# Mutational analysis of a minibinder against an L,D-transpeptidase domain protein

The starting design was an 84-residue minibinder that laid its strands, loops and second helix against an L,D-TPase catalytic domain-containing protein from Alphaproteobacteria.

Target sequence: MIIHVPNKNTLIIDEFKLKCSVGKSGLNSNKKEGDHSTPKGLFNLRKLYFRKDRVGIPKCKINKKIIEQDMAWCDDPKHKKYNEEITTNNKNFRENLHRKDHKYDYIISISHNEKKTPGKGSAVFIHLTDDYKPTAGCVTLKKKDFEILLKLIDKKTKIKIG

Starting binder sequence: MKLVEIIDLGDEDLEARIVEVKGSNGNTRYRLVLAVKDEETGEFTLESLVYRYSSDEEVKMSEEESLRIAREKAERLKSLLLGN

Here is the predicted structure of the unmutated complex.
């Protein structure tokens, strides 16, 4: 199965069209760190990260990981852990996954820049929307639509952006 | 929009519904929609997830074809949710 994001506000799964939001700068085939764009390409789905205290343990066929308070994602292109999940209290080179808002109650990591090419972009996720406001590069859905997506995906599912 | 059929998807939170919609020419069309269970009331309500054709496909589709396709897509969705 392929999930398709053909434009800035549509996500298609199994012929169902969902409303989404993407990066403020739209879809970009040459994404760079901090450009607020969502990268065009075909990506694998890797892990579902979730707030067990907020959403319980979701049933889904991809690998799952509970979000803990010290979990972050490294977005510093100069760091050895660039574009990786890390555990740390250091805020200078990381994006916190354990948020006060509800945007990261669910996160799906995708295979964008798994090679960790410095400056090509990091922390491109599928996560929950805040009233469909544009993001810094992620693709977002409302909670109910995300939960439907979780029921339909498996380890072989890919996302095509653009 | 008139409810025609409720289709059990084998899922505790989702059901499919076939609804009748009238076009501008009075043409009857059938559409598949998903209803999601409201956790507070336990009732099923419609969500933003709606089956879509392209505009060109909808114009060309007969009443009988729209119903057949809506049922086929409901069965495909049931199979996906059950892991078949």
């Amino acid at each position: 199965m392929i999930i398709h994001v053909p434009n800035k506000n549509t996500l298609i799964i199994d012929e169902f069209k969902l409303k989404c939001s993407v990066g403020k700068s739209g879809l970009n085939s040459n994404k760079k760190e901090g450009d607020h764009s969502t990268p065009k390409g075909l990506f694998n789905l890797r892990k579902l990260y979730f707030r067990k205290d907020r959403v319980g343990i979701p049933k889904c066929k991809i690998n799952k990981k509970i979000i803990e308070q010290d979990m972050a994602w490294c977005d510093d292109p100069k760091h050895k852990k660039y574009n990786e999940e890390i555990t740390t209290n250091n805020k200078n080179f990381r994006e916190n996954l354990h948020r006060k808002d509800h945007k990261y109650d669910y996160i799906i990591s995708i295979s964008h820049n798994e090679k960790k090419t410095p400056g090509k972009g990091s922390a491109v996720f599928i996560h929950l929307t805040d009233d469909y406001k544009p993001t810094a590069g992620c693709v977002t859905l409302k909670k109910k639509d995300f939960e439907i997506l979780l029921k339909l995906i498996d380890k072989k599912t890919k996302i095509k952006i653009g | 929009m008139k409810l025609v059929e409720i289709i059990d998807l084998g899922d505790e939170d989702l059901e499919a519904r076939i609804v009748e919609v009238k076009g501008s020419n009075g043409n009857t069309r059938y559409r598949l929609v998903l209803a999601v269970k409201d956790e507070e009331t336990g009732e099923f309500t419609l969500e933003s997830l709606v089956y879509r054709y392209s505009s060109d496909e909808e114009v060309k589709m007969s009443e009988e074809e729209s119903l057949r396709i809506a049922r086929e897509k409901a069965e495909r969705l049931k199979s996906l949710l059950l892991g078949n």

All structures and binding effects were computed, and none was tested experimentally. Binder Leu32, Leu34 and Leu77 gathered around target Phe16, while Leu49 rested against target Leu18 and Ile148. Salt bridges flanked this nonpolar patch, joining binder Lys73 and Arg76 to the target's Asp14–Glu15 segment, and binder Asp11 and Glu47 to target Lys151 and Lys142, respectively. Each mutant was built on, and compared with, the best design so far, termed the baseline.

## D13Q, L14Y and R76N

Binder Asp13 had grazed target Lys151, Leu14 had contacted target Ile148, and Arg76 had paired with target Asp14 and Glu15. Carrying D13Q, L14Y and R76N, the binder was predicted to interact more weakly than the baseline. No reliable pose emerged, leaving crowding by tyrosine and lost charge pairing as conjectures.

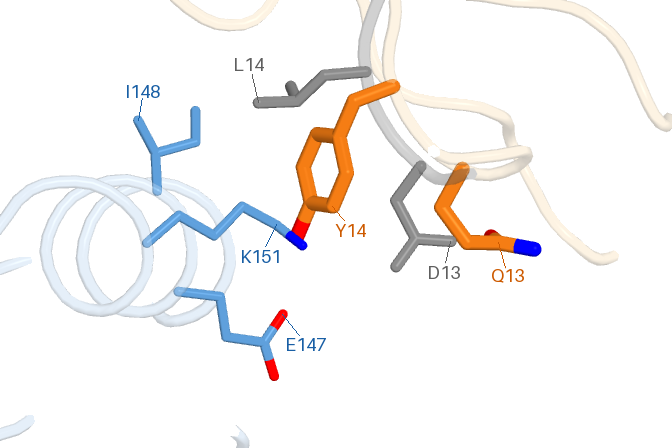
L14Y and D13Q overlaid on the baseline pose, with old side chains gray, new ones orange, and target Glu147, Ile148 and Lys151 blue. Each close-up shows one of several predicted models, with close polar atoms joined by dashes; the description keeps to bonds found in a majority of the models.

## S48N and L81I

Binder Ser48 had hydrogen-bonded to target Asp145, and Leu81 had lain against target Lys151 and Leu152. For predicted binding, S48N with L81I was highly beneficial, and this mutant became the baseline. Asn48 only brushed target Lys142, and Ile81 retained target Leu152. Binder Val50 gained contact with target Phe16 and Leu18, and Arg52 with target Glu15, suggesting a better-seated loop, although neither mutation could be credited alone.

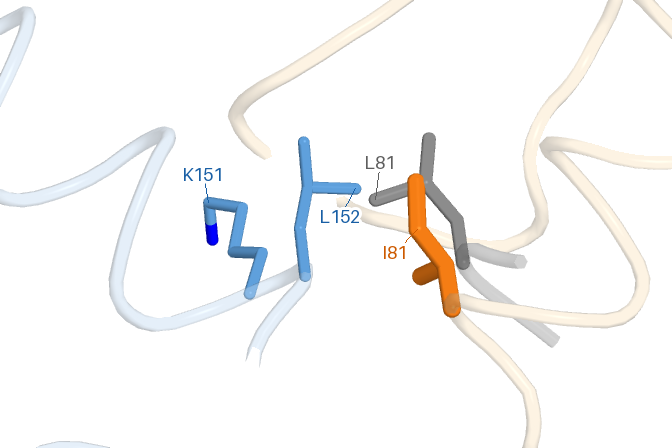
L81I beside target Lys151 and Leu152.

## Y53Q and K73N

Binder Tyr53 had touched target Lys17 and shared a backbone hydrogen bond with target Glu15, the salt-bridge partner of binder Lys73. Following Y53Q and K73N, the complex showed impaired predicted binding. Neither replacement held a steady contact, so the binder had probably lost its anchorage around Glu15.

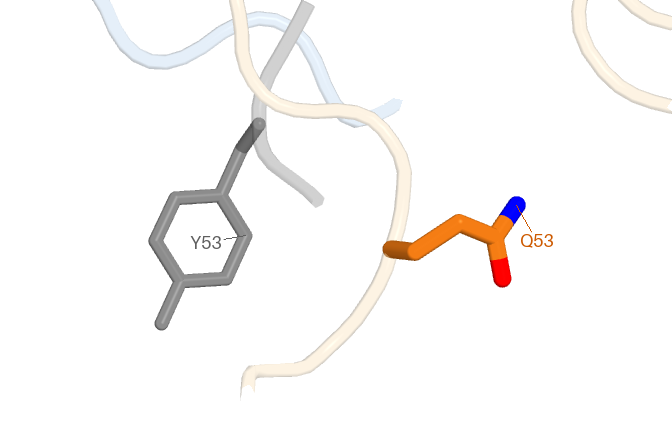
The Y53Q site on the binder.

## L34K, V36L and T45I

Binder Leu34 had contacted target Phe16, Val36 had met target Lys144 and Ile148, and Thr45 had skimmed that same lysine. Computed affinity after L34K, V36L and T45I turned out lower. The binder adopted a different pose, with Lys34 pairing with target Asp145 and Leu36 lying against target Lys142 and Lys144. The new salt bridge apparently did not repay the lost nonpolar packing.

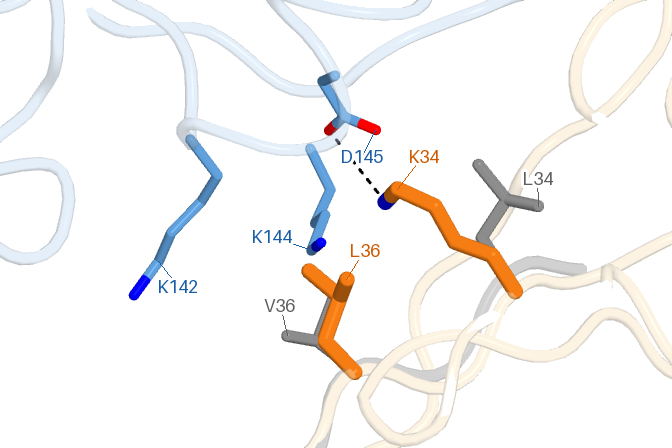
V36L and L34K with target Lys142, Lys144 and Asp145.

## V50Q and Y53L

Binder Val50 had covered target Phe16 and Leu18, while Tyr53 had engaged target Glu15 and Lys17. With V50Q and Y53L, predicted affinity went sharply down. Both replacements made only glancing contacts, and binder Arg52 lost its salt bridge to target Glu15. Polar glutamine plausibly suited the nonpolar patch poorly.

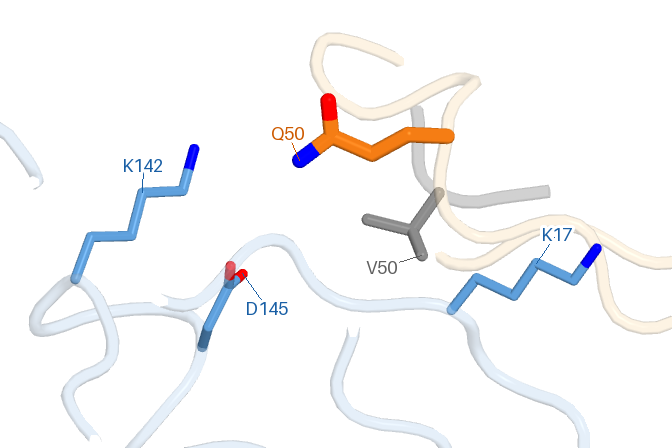
V50Q with target Lys17, Lys142 and Asp145.

## L14W and Y53H

Binder Leu14 had sat against target Ile148 and Lys151, and Tyr53 against target Glu15 and Lys17. Carrying L14W and Y53H, the binder formed a far weaker modelled interaction than the baseline. It could not be placed reliably; tryptophan may have been too bulky for this strand position.

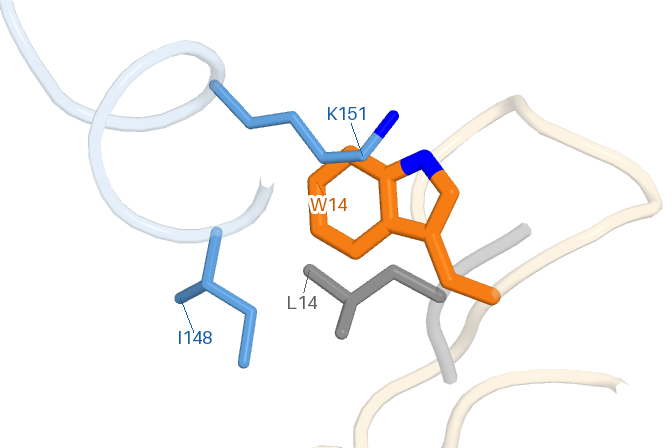
L14W overlaid on the baseline pose near target Ile148 and Lys151.

## V36D and L80Q

Binder Val36 had adjoined target Lys144 and Ile148; helical Leu80 had touched target Met1 and hydrogen-bonded through its backbone to target Lys61. For predicted binding, V36D with L80Q was very harmful. Asp36 paired with target Lys144 and Gln80 bonded to the backbone of target Leu152, but binder Val50 left target Phe16 and Leu18. Polar contacts again seemed a poor exchange for packing.

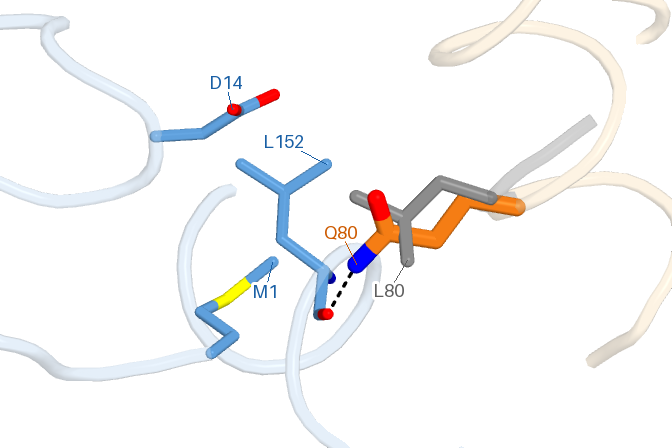
L80Q with target Met1, Asp14 and Leu152.

## V36K, R52E and R76Y

Besides Val36 on target Lys144 and Ile148, this set involved binder Arg52 and Arg76, the partners of target Glu15 and Asp14. Following V36K, R52E and R76Y, modelled binding was severely impaired. No dependable pose was obtained, but like charges facing target Lys144 and Glu15 offered a plausible cause.

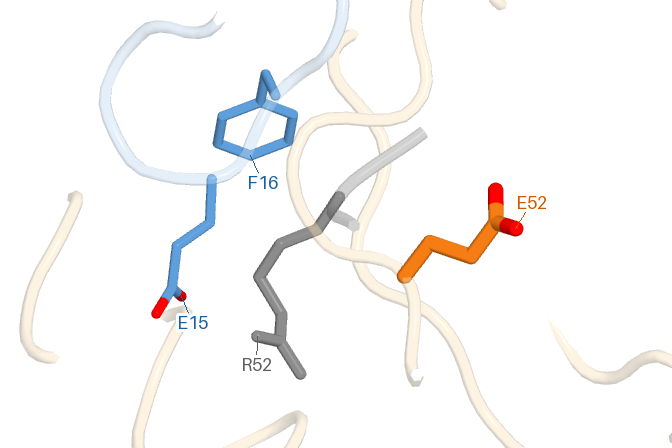
R52E overlaid on the baseline pose near target Glu15 and Phe16.

## L14Q and D38Y

Binder Leu14 had contacted target Ile148 and Lys151, whereas Asp38 had scarcely reached target Lys144. Expected affinity after L14Q and D38Y turned out much lower. The pose was uncertain, as with tyrosine and tryptophan at position 14, hinting that both the size and the nonpolar character of leucine mattered.

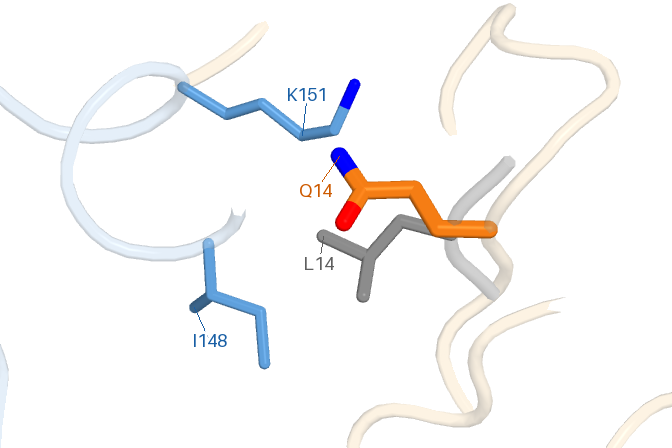
L14Q overlaid on the baseline pose beside target Ile148 and Lys151.

## R17Q, F44V and Y51R

Binder Arg17 and Phe44 had lacked steady target contacts, and Tyr51 had only skimmed target Glu15, Phe16 and Lys17. R17Q, F44V and Y51R sent predicted affinity steeply down. No trustworthy pose resulted, and the sparse original contacts did not explain the loss.

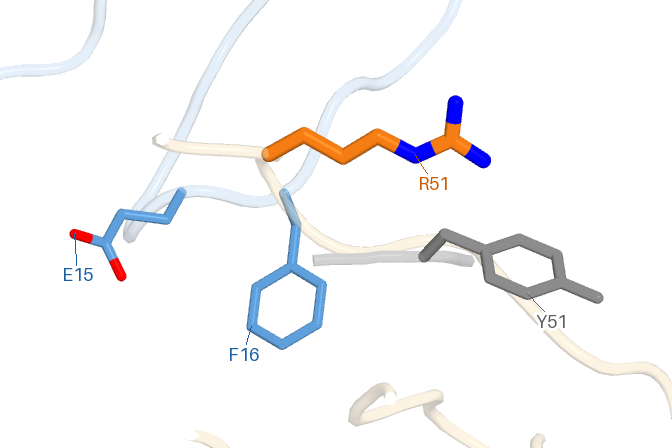
Y51R overlaid on the baseline pose near target Glu15 and Phe16.

## D13A, L32I and L82R

Binder Leu32 had rested on target Phe16, while Asp13 and Leu82 had grazed target Lys151 and Lys61. With D13A, L32I and L82R, the predicted interaction was far weaker than the baseline's. None of the replacements engaged the target steadily, and binder Val36 and Val50 lost target Ile148 and Leu18, respectively. Polar contacts gained elsewhere apparently failed to compensate.

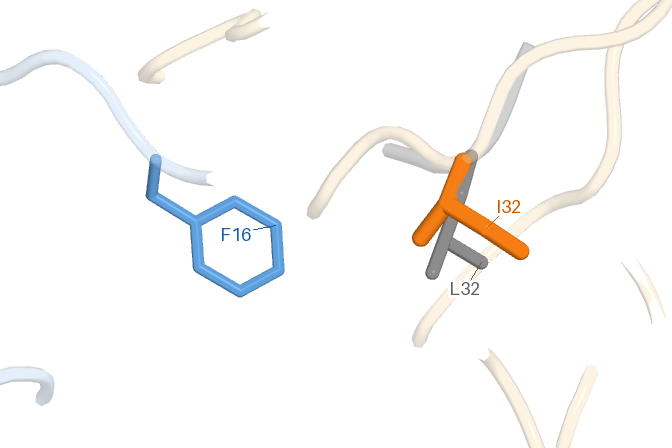
L32I beside target Phe16.

## L34I, R52E and G83N

Binder Leu34 and Arg52 had contacted target Phe16, Arg52 had also paired with target Glu15, and Gly83 had brushed target Lys61. For modelled binding, L34I, R52E and G83N were strongly detrimental. Ile34 moved to target Ile148, Glu52 disengaged, and binder Tyr53 lost its backbone bond to target Glu15. Repulsion from that glutamate may have displaced the loop.

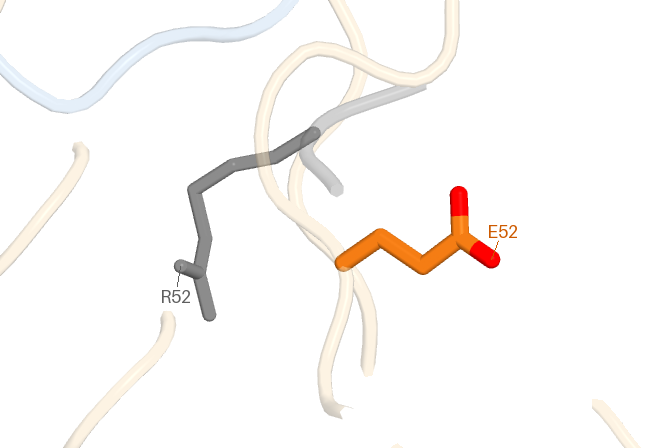
The R52E site on the binder.

## R76P and L77W

In the binder's second helix, Arg76 had paired with target Asp14 and Leu77 had abutted target Phe16. Following R76P and L77W, the complex showed greatly impaired predicted binding. Its arrangement was unresolved; proline may have disrupted the helix, and tryptophan may have crowded the phenylalanine.

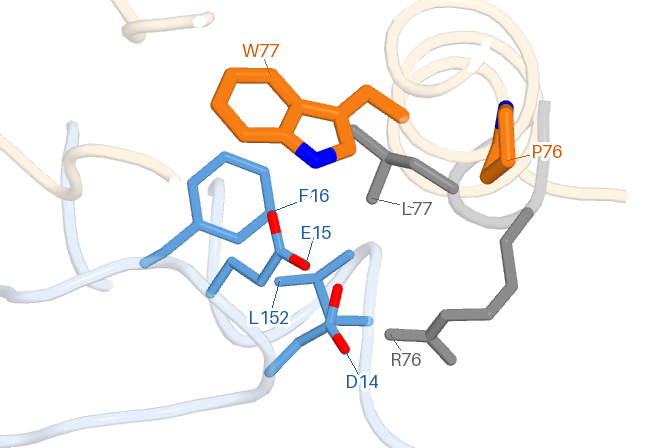
L77W and R76P with target Asp14, Glu15, Phe16 and Leu152.

## E39D and L82M

Binder Glu39 had lain near the like-charged target Glu147, and Leu82 had lightly touched target Lys61. Computed affinity after E39D and L82M proved lower. Asp39 gained a salt bridge to target Lys144, Met82 made no lasting contact, and binder Leu32 left target Phe16. That lost packing perhaps outweighed the better charge pairing.

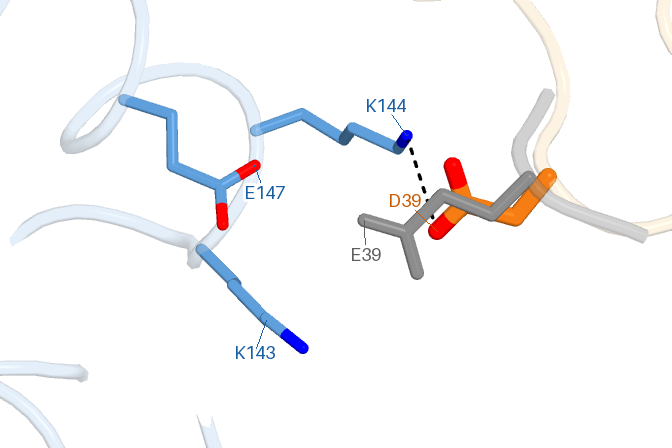
E39D with target Lys143, Lys144 and Glu147.

## L46N, E47S and N48S

Binder Leu46 and Glu47 had made no steady contact, and Asn48 had only grazed target Lys142. With L46N, E47S and N48S, predicted affinity went sharply up, and this mutant became the baseline. The restored Ser48 hydrogen-bonded to target Asp145 and the backbone of target Lys19, while Asn46 and Ser47 touched the target lightly. Binder Asp13 gained a salt bridge to target Lys151, and Thr45 a hydrogen bond to target Lys144, although binder Leu32 and Leu34 left target Phe16. Since the starting design also had Ser48, any benefit of serine probably depended on its surroundings.

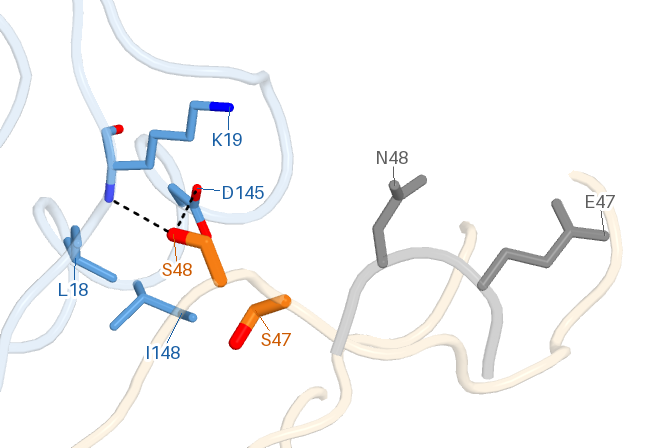
N48S and E47S with target Leu18, Lys19, Asp145 and Ile148.

## V36F, L49M and Y51K

Binder Val36 had contacted target Lys144 and Ile148, Leu49 had spanned target Phe16 and Leu18, and Tyr51 had adjoined the same phenylalanine. Carrying V36F, L49M and Y51K, the binder was predicted to interact far more weakly than the new baseline. Phe36 kept valine's partners, but Met49 disengaged and Lys51 made only marginal contact, implicating lost coverage of target Phe16.

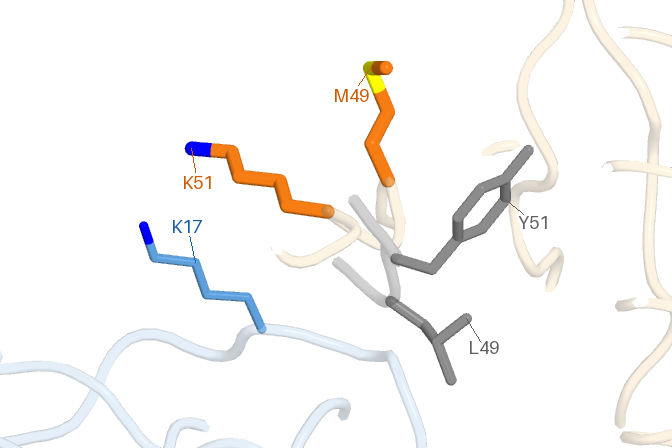
L49M and Y51K near target Lys17.

## D11E and V36E

Binder Asp11 had paired with target Lys151, and Val36 had lain on target Lys144 and Ile148. For predicted binding, D11E with V36E was very damaging. The pose shifted, with binder Glu11 and Asp13 pairing with target Lys144, and Glu36 with target Lys142. The new pairings seemingly drew the binder out of its better alignment.

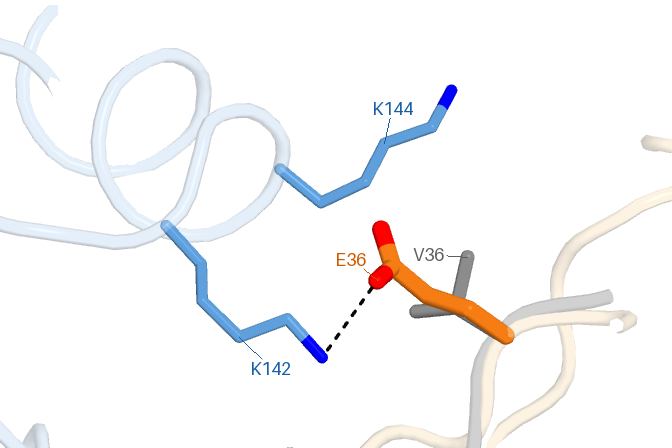
V36E with target Lys142 and Lys144.

## T45W, S47K and V50E

Binder Thr45 had hydrogen-bonded to target Lys144, Ser47 had brushed target Asp145 and Ile148, and Val50 had shared a backbone hydrogen bond with target Lys17. Following T45W, S47K and V50E, computed binding was greatly impaired. Lys47 and Glu50 formed salt bridges with target Asp145 and Lys17, but Trp45 disengaged and binder Ser48 lost its bond to target Lys19. The original hydrogen bonds were probably worth more than the added ion pairs.

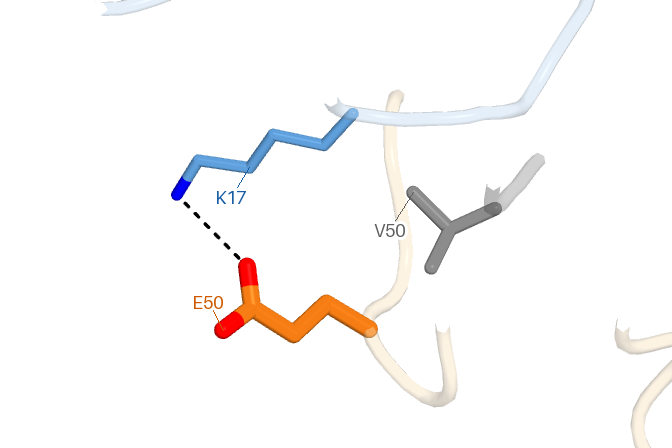
V50E beside target Lys17.

## What the target wants from a binder

The best design by prediction was the L46N, E47S and N48S mutant, which retained L81I and ranked far above the start. With position 48 back to serine, its net mutations were L46N, E47S and L81I, and its interface was modelled with confidence.

Final binder sequence: MKLVEIIDLGDEDLEARIVEVKGSNGNTRYRLVLAVKDEETGEFTNSSLVYRYSSDEEVKMSEEESLRIAREKAERLKSLILGN

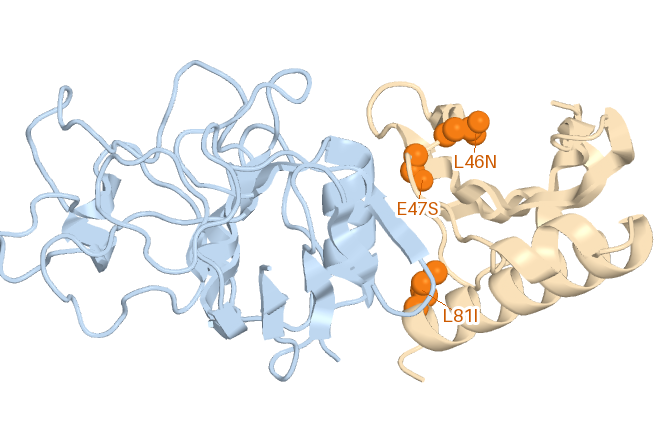
The final complex, with the target pale blue, the binder pale orange, and side chains differing from the start as orange spheres.

Because mutations came in groups, preferences at single positions remained inferences. The predictions favored covering target Phe16 with binder Leu49, Tyr51, Leu77 and Leu80, and meeting the target's helical Lys144, Ile148 and Lys151 with aliphatic Val36, Leu34 and Leu14. They also favored small polar residues at binder positions 45–48, with Ser48 linking target Asp145 and Lys19, and the Val50 backbone paired with target Lys17. At the rim, the preferred design set binder Asp11 and Asp13 against target Lys151, and binder Lys73 and Arg76 against target Glu15 and Asp14.

The predictions disfavored mutants with charges at binder positions 34, 36, 50 or 51, glutamate at 52, bulky or polar replacements at 14, or proline in the contacting helix. Added salt bridges did not rescue mutants that gave up the central packing or the loop's hydrogen bonds.